# Binder design notes: a mixed surface on a methyltransferase

The target is trans-aconitate 2-methyltransferase, from Actinomycetes.

Target sequence: MADWEPERYLHFSEERSRPFFELVARVGAESPARVVDLGCGPGPLTRALSDRWPAADICGIDSSVAMIDAAAVNVSERVRFEIGDIADWRPAEPVDAVVSNAALQWVPGHRELLPRLVKGLAPGGWLAFQVPGNFDEPSHRLLHELATDPRFAEATREVERPSAYDAATYLDDLAVLGCRVDAWETTYLHVLEGPDPVFTWISGTGARPILQALSDQQREAFESDYKAALRAAYPTREFGTLLPFRRVFVVAQKAHRD

Starting binder, the first reference: MKLDDLLEVLLDRAREELGDDDLEIKSVEPEPALNALEVRIYDEDDGIVAIVMVDFSDDIVAAVERDNDGYPVRLIGIFDNDFLD

In silico complex, binder last:
């Protein structure tokens, strides 16, 4: 018998999946026939959609072969996975719901993609997506300011940034297409522990492409300066280090035919 | 096969994939709605260095590193599901 006690931890299990379930809860589709998850990764959230819509044919799409290989654990009678690029995605048949969780921020020009996503919906169909909205916070501003330092600028000049917009921007984009839109933002308050916890958090996400572009010597100097800047922006408090994490949520319903 | 055995194999793969022999498991949090475990992997000097979602089917276990936005970034491993019997 393992010493690990899963019951002790059950009610803490939601940090990574919570935004997805909060997003999908606002989708008003009752019995969609076709559902697509754009940017599905290995698909545990894609599989969870079959609990909500047991009669739906559900397809997860991701450009990573490794992720689609891993998605085999989540295949079922009505859940399947395909390799594909969000930027080029065009369904052969109208789709009743398109869901995309934490993926569109990586697609350059994704606002210009929205009309095509809506075009792919059946009349009355749903588009729902969530993106991180913290790219203008000190954690990311300090990163990009430091990347322009002469020591690092040449190595990092070509690094692409993820992008996101506020809820009102996406609401405007979709409302002009005739959609009924529910858009909101949630700021999650993370209390972090350990040495340089904000650096650790960001280095696995927004900072990763910049750090990977640097030589070992450049990276050592960059990380030293970045950690110092983050300590000043996010000082340790009695309860730990507070990192606010804003996410942007959009749920749109395409107009019905007249 | 027990969960501790799976976590040991997972940790060995993470050490290999991340190039850090000093990694340890900090926490294991069940995700029952997803039939999955969230495993946080730490280096004592650096804090959390990886968050791995471990997904289960009848036959297969897939372990995928996720970023702090929840986006999958790296396959850690795919294993036969004989660890939880």
């Amino acid at each position: 018998m393992a010493d690990w006690e899963p019951e002790r931890y059950l009610h803490f299990s939601e940090e990574r999946s919570r935004p997805f379930f909060e997003l999908v809860a606002r989708v008003g589709a009752e019995s969609p026939a076709r559902v697509v998850d754009l940017g599905c990764g290995p698909g545990p959230l894609t599989r969870a959609l079959s609990d909500r819509w047991p009669a739906a044919d559900i397809c997860g799409i991701d450009s990573s072969v490794a992720m689609i290989d891993a998605a085999a654990v989540n295949v079922s009678e009505r859940v399947r996975f395909e390799i594909g690029d969000i930027a080029d995605w065009r369904p052969a048949e109208p789709v009743d719901a398109v869901v995309s969780n934490a993926a569109l921020q990586w697609v350059p020009g994704h606002r210009e993609l929205l009309p095509r996503l809506v075009k792919g919906l059946a009349p009355g169909g749903w588009l729902a997506f969530q993106v991180p909205g913290n790219f203008d916070e000190p954690s990311h501003r300090l990163l990009h300011e430091l990347a322009t330092d002469p020591r690092f600028a040449e190595a990092t000049r070509e690094v692409e940034r993820p992008s996101a917009y506020d809820a009102a921007t996406y609401l405007d984009d979709l409302a002009v297409l005739g959609c009924r839109v529910d858009a909101w933002e949630t700021t999650y308050l993370h209390v972090l522990e350990g040495p340089d916890p904000v650096f650790t958090w960001i280095s696995g996400t927004g900072a990763r492409p910049i750090l990977q572009a640097l030589s070992d010597q450049q990276r050592e100097a960059f990380e030293s300066d970045y950690k110092a800047a983050l300590r000043a922006a996010y000082p340790t408090r009695e309860f730990g280090t507070l990192l606010p994490f804003r996410r942007v949520f959009v749920v749109a319903q395409k107009a019905h035919r007249d | 096969m027990k969960l501790d055995d799976l976590l040991e194999v997972l940790l060995d793969r993470a050490r290999e994939e991340l190039g850090d022999d000093d990694l340890e498991i900090k926490s294991v949090e069940p995700e029952p709605a997803l039939n999955a475990l969230e495993v946080r992997i730490y280096d004592e000097d650096d804090g959390i260095v990886a968050i791995v979602m471990v997904d289960f089917s009848d036959d297969i276990v897939a372990a995928v590193e996720r970023d702090n936005d929840g986006y999958p970034v790296r396959l850690i491993g795919i294993f036969d599901n004989d660890f939880l019997d």

Every structure here is a computed model, and every verdict on binding is read from those models, not from a measurement.

## The W201 contact and the middle strands

Round 1 makes one swap, N68I. In the reference, binder N68 sits in a loop, where its side chain hydrogen-bonds to the backbone of target W201 and also packs against that residue. Per the model, binding after N68I, relative to the reference, moves sharply downward. The prediction settles on no confident pose, so there are no new contacts to read. A likely reason is that isoleucine can fill space beside W201 but cannot make the side-chain hydrogen bond. The reference stays as it was.

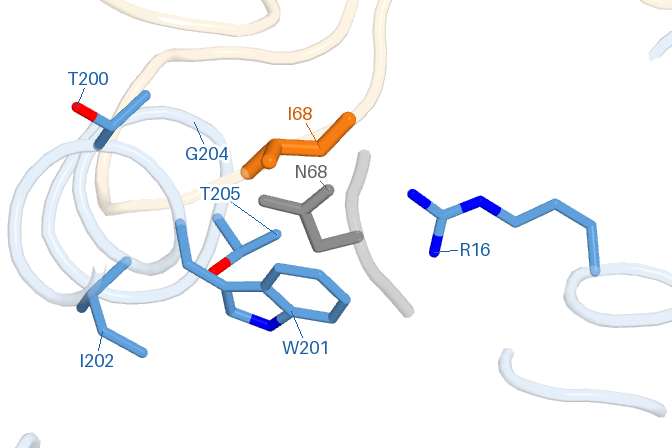
Close-up of N68I laid onto the earlier design's pose, with the old side chain gray, the new one orange and the target's residues, including W201 and T205, blue. The close-ups each come from a single predicted structure, whose polar contacts are dashed; the description keeps to bonds found in a majority of the models.

Round 2 pairs I51L with S57E. Binder I51, on strand 3, only grazes target R16, while S57, in the loop that follows, rests against target V73. All told, the I51L and S57E variant is predicted to bind the target far more weakly. Again no reliable pose emerges. Glutamate would bring a charge to nonpolar V73, which may be part of the cost, but the pair cannot be split. The reference is unchanged.

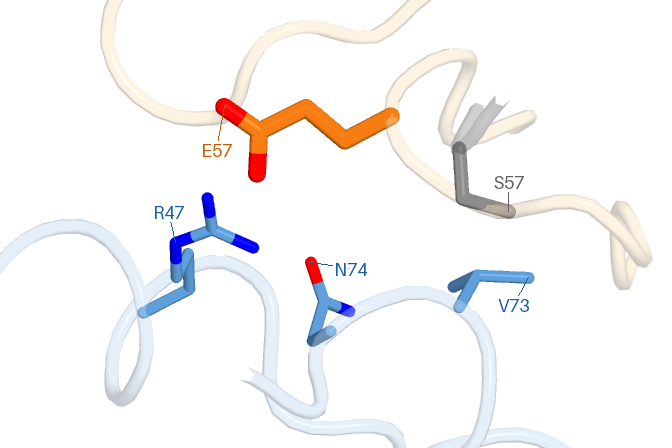
Close-up of S57E laid onto the earlier design's pose, with target R47, V73 and N74.

Round 3 combines R40K and D55T. Binder R40, on strand 2, lies near target R16, a pairing of like charges. D55, on strand 3, packs against target P44 and V73. For the R40K and D55T variant, predicted affinity for the target relative to the reference rises. K40 keeps the like-charge pairing, and T55 still meets V73 but not P44. The pose shifts: binder M53 now reaches P44, I60 reaches A72, and D69 forms a salt bridge with target R247. One plausible factor is that threonine removes a charge from a nonpolar patch. This variant becomes the reference.

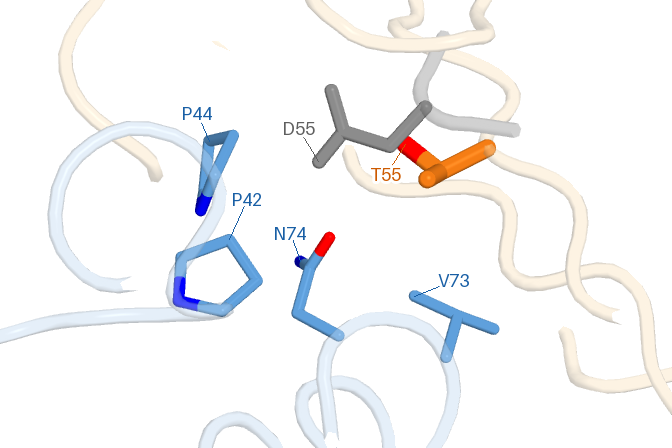
Close-up of D55T, with target P42, P44, V73 and N74.

## Strand 4 and the loop beside it

Round 4 tries A62I with P72L. Binder A62, on strand 4, packs against target A70 and V73; P72, in the loop before strand 5, packs against target P42 and M67. Per the model, binding after A62I and P72L, relative to the reference, moves sharply downward. No dependable pose is returned. Isoleucine is much bulkier than alanine, so crowding at position 62 is one possibility, though P72L may share the blame. The reference holds.

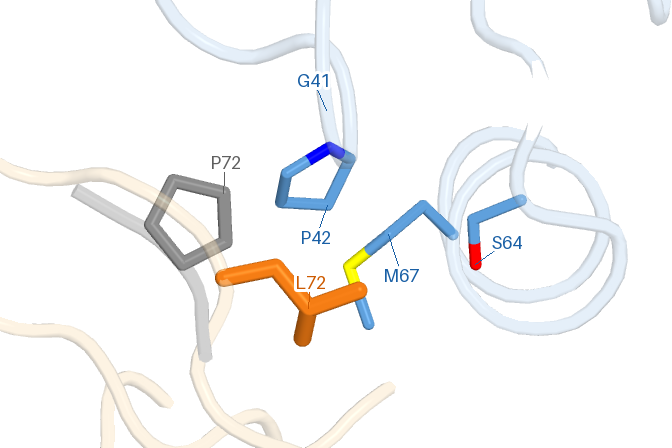
Close-up of P72L laid onto the earlier design's pose, with target G41, P42, S64 and M67.

Round 5 joins F56I and N68G. Binder F56, on strand 3, makes only slight contact with target V73, and N68 packs against target W201. All told, the F56I and N68G variant is predicted to bind the target far more weakly. The model gives no trustworthy pose. Glycine has no side chain to offer W201, which may explain part of the drop; F56I remains a possible contributor. The reference does not change.

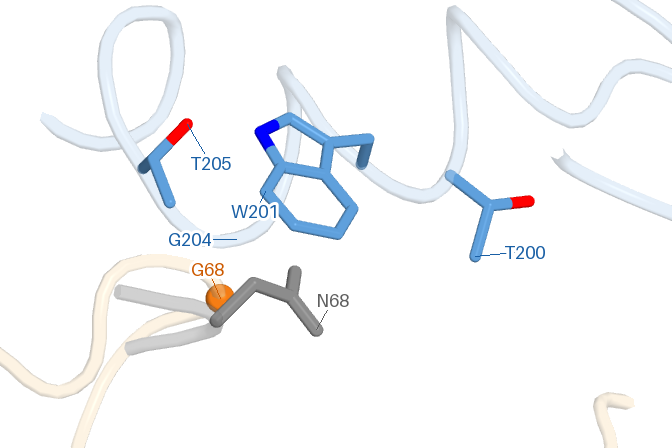
Close-up of N68G laid onto the earlier design's pose, with target T200, W201, G204 and T205.

## The first strand, the P44 pocket and the far loop

Round 6 is a single swap, E24K. Binder E24 is on strand 1 and has no steady contact with the target. For the E24K variant, predicted affinity for the target relative to the reference rises. K24 makes no steady contact either, so the contacts do not explain the gain. The swap is carried forward in the new reference.

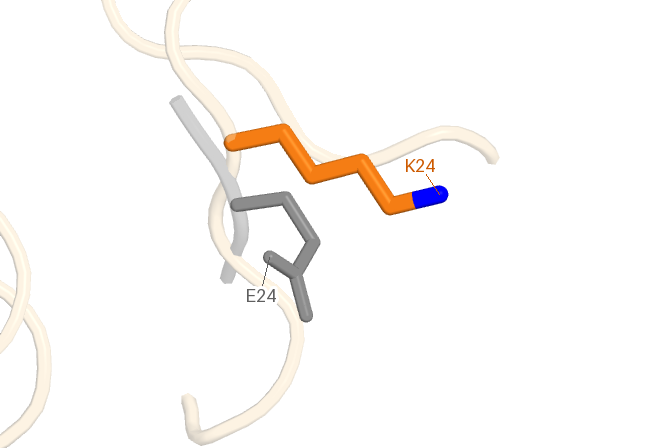
Close-up of E24K, where no target residue is close enough to be drawn.

Round 7 makes four swaps: P32S, L34F, R66M and I78L. Binder P32 packs against target F12, and L34 against F21 and P44. R66, on strand 4, sits near the like charge of target R16, and I78, on strand 5, packs against target D69 and A70. Per the model, binding after these four swaps, relative to the reference, moves sharply downward. S32 and M66 have no steady target contact, F34 keeps P44 but loses F21, and L78 keeps D69 but loses A70. Binder I60 also loses A72. The likely cost is this shared loss of nonpolar contact, which cannot be assigned to one swap. The reference stands.

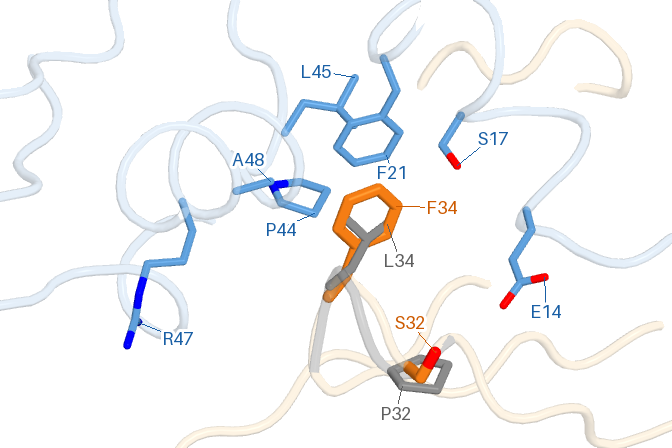
Close-up of L34F and P32S, with target residues including F21, P44, L45 and A48.

Round 8 brings D69M and Y71W, both in the loop before strand 5. Binder D69 packs against target T205 and F245, and Y71 lightly touches target A102. All told, the D69M and Y71W variant is predicted to bind the target more weakly. M69 keeps both of its neighbors and W71 packs more fully against A102, yet the pose shifts and binder N68 loses its hydrogen bond to the backbone of W201. That loss may contribute, but the new side chains' own contacts do not account for the result. The reference remains in place.

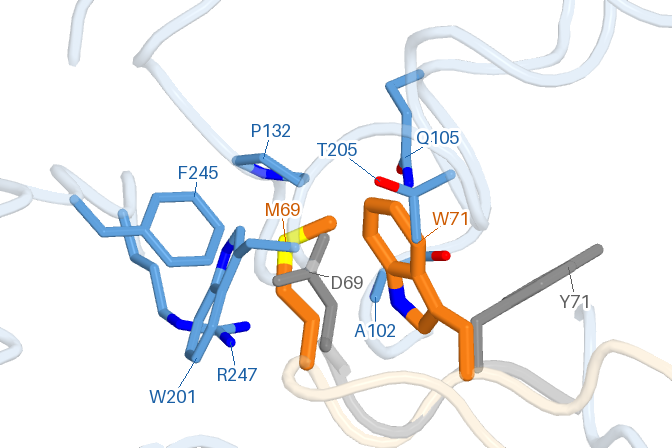
Close-up of D69M and Y71W, with target residues including A102, W201, T205, F245 and R247.

## Small side chains and charged edges

Round 9 sets N35D beside A62V. Binder N35, on strand 2, has no steady target contact; A62 packs against target A70 and V73. For the N35D and A62V variant, predicted affinity for the target relative to the reference falls steeply. There is no confident pose to inspect. Valine is larger than alanine, so limited room at position 62 is a reasonable guess, though N35D clouds it. The reference is kept.

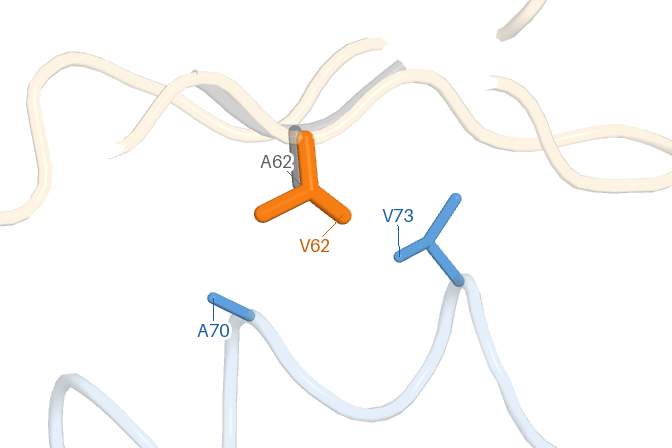
Close-up of A62V laid onto the earlier design's pose, with target A70 and V73.

Round 10 changes E38Q, D69Y, V73L and R74W together. Binder E38, on strand 2, forms a salt bridge with target R16. D69 packs against target T205 and F245, V73 packs against target R208, and R74 lies near that same arginine with a like charge. Per the model, binding after these four swaps, relative to the reference, moves sharply downward. The pose is not reliable enough to give new contacts. Tyrosine is far bulkier than aspartate, so crowding at position 69 may play a part, but nothing isolates it. The reference stays.

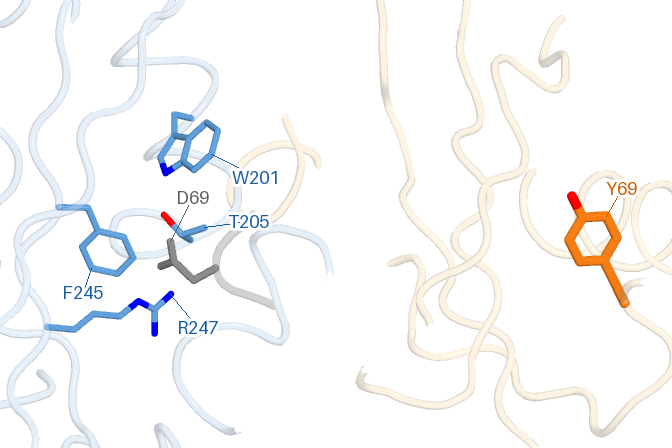
Close-up of D69Y laid onto the earlier design's pose, with target W201, T205, F245 and R247.

Round 11 combines A33E, E38D, R66Y and L75V. Binder A33 brushes target F21 and A48, E38 holds its salt bridge with R16, R66 sits near R16 with a like charge, and L75, on strand 5, packs against target A66. All told, this four-swap variant is predicted to bind the target more strongly. E33 lightly touches F21 and D51, and D38 merely grazes S13, giving up the salt bridge. Y66 packs against R16 and P42, while V75 reaches A66, M67 and A70. Binder E31 gains a hydrogen bond to S17, and N68 loses its bond to the backbone of W201. A fair inference is that the added packing outweighs the lost polar contacts. The variant becomes the reference.

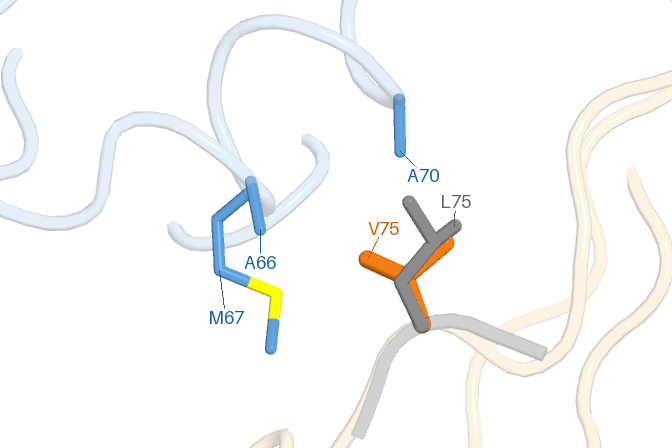
Close-up of L75V, with target A66, M67 and A70.

## Strand 5 and the two ends of the interface

Round 12 tests P72Q with I78E. Binder P72 packs against target P42 and M67, and I78 against target D69 and A70. For the P72Q and I78E variant, predicted affinity for the target relative to the reference falls steeply. Q72 keeps its packing, adds G41 and hydrogen-bonds to target D62. E78 retains only A70. Elsewhere, the backbone of binder N68 hydrogen-bonds to R247, and binder D69 packs against P132. Glutamate near target D69 places two negative charges close together, a probable penalty. The reference is unchanged.

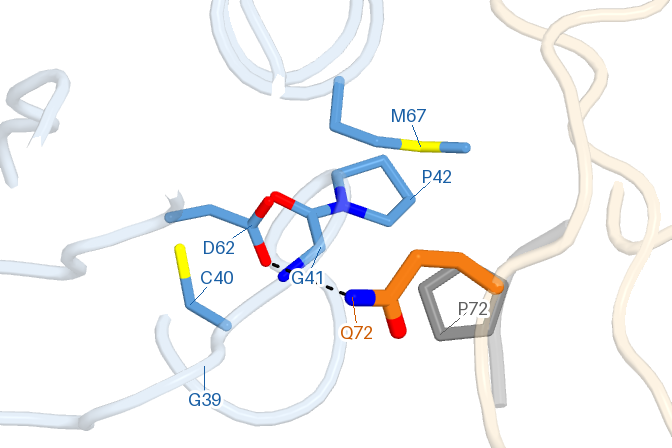
Close-up of P72Q, with target residues including G41, P42, D62 and M67.

Round 13 pairs E31D with R74P. Binder E31, on strand 1, packs against target S13 and hydrogen-bonds to S17; R74 lies near the like charge of target R208. Per the model, binding after E31D and R74P, relative to the reference, moves sharply downward. D31 only skims R16, and P74 has no steady contact. Aspartate is shorter than glutamate, which may cost it the reach to S17, though R74P could matter as much. The reference holds.

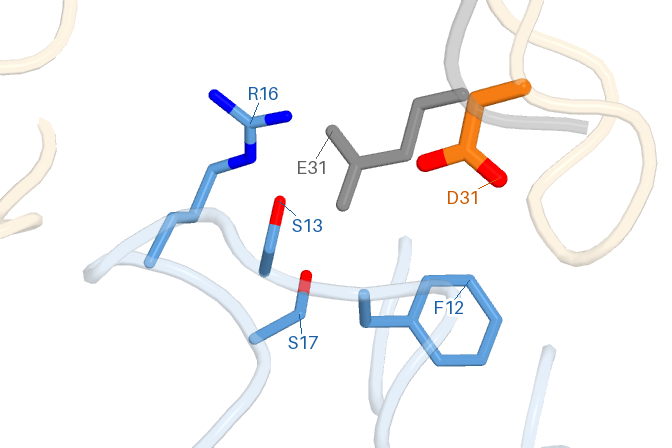
Close-up of E31D, with target F12, S13, R16 and S17.

Round 14 makes four swaps: E33G, N68S, Y71R and I78M. Binder E33 lightly touches target F21 and D51, N68 packs against W201, Y71 packs against W106, and I78 packs against target D69 and A70. All told, this variant is predicted to bind the target more weakly. G33 loses its slight contact, but R71 and M78 keep theirs. S68 packs against W201 and hydrogen-bonds to it, while its backbone bonds to R16; the backbone of binder D46 also bonds to T200. These contacts do not explain the decline. The reference stays put.

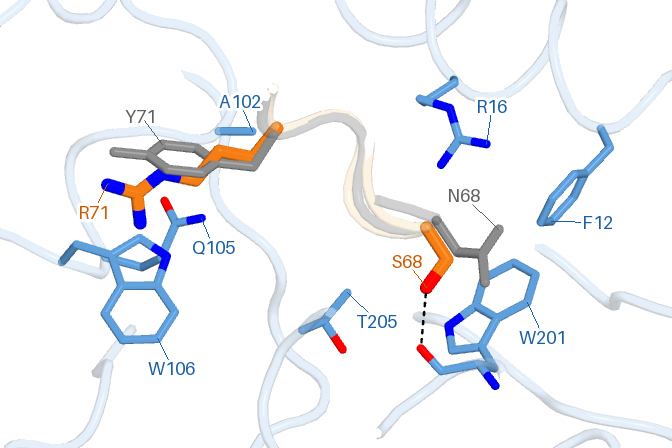
Close-up of N68S and Y71R, with target residues including R16, A102, W106 and W201.

## The whole interface

The best design overall is the one from round 11, predicted to bind far more strongly than the start. It carries E24K, A33E, E38D, R40K, D55T, R66Y and L75V.

Final binder: MKLDDLLEVLLDRAREELGDDDLKIKSVEPEPELNALDVKIYDEDDGIVAIVMVTFSDDIVAAVEYDNDGYPVRVIGIFDNDFLD

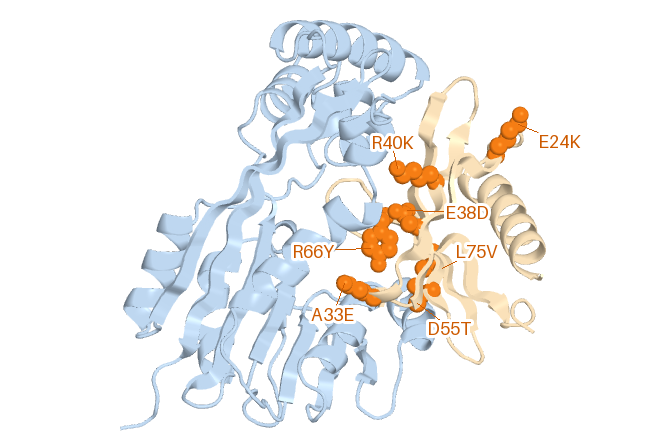
The whole final complex, with the target pale blue, the binder pale orange and the side chains that differ from the start shown as orange spheres.

## What this target wants from a binder

The predictions favor a nonpolar core with selective polar contacts around it. L34 and M53 meet P44; I60 and A62 meet V73; V64 and P72 cover P42 and M67; V75 and I78 line the A66 to A70 stretch. These positions call for nonpolar side chains of fitting size. At 62, keep alanine: both larger replacements appear in much weaker variants, though always with a partner swap. At 78, keep isoleucine, and especially avoid a negative charge near target D69.

Position 68 favors asparagine beside W201. Isoleucine alone is enough for a large predicted loss; glycine and serine also appear in weaker variants, but with other swaps. The asparagine's hydrogen bond is not indispensable, since round 11 improves without it.

Position 66 suits tyrosine against R16 and P42, and position 55 suits threonine by V73, though each arrives in a combination. Keep glutamate at 31 for S13 and S17, and aspartate at 69 near T205, F245 and R247. Avoid adding charge beside V73, and do not assume that more hydrogen bonds mean stronger binding. Finally, E24K is a reminder that a swap can help in the model without touching the target, for reasons its contacts do not show.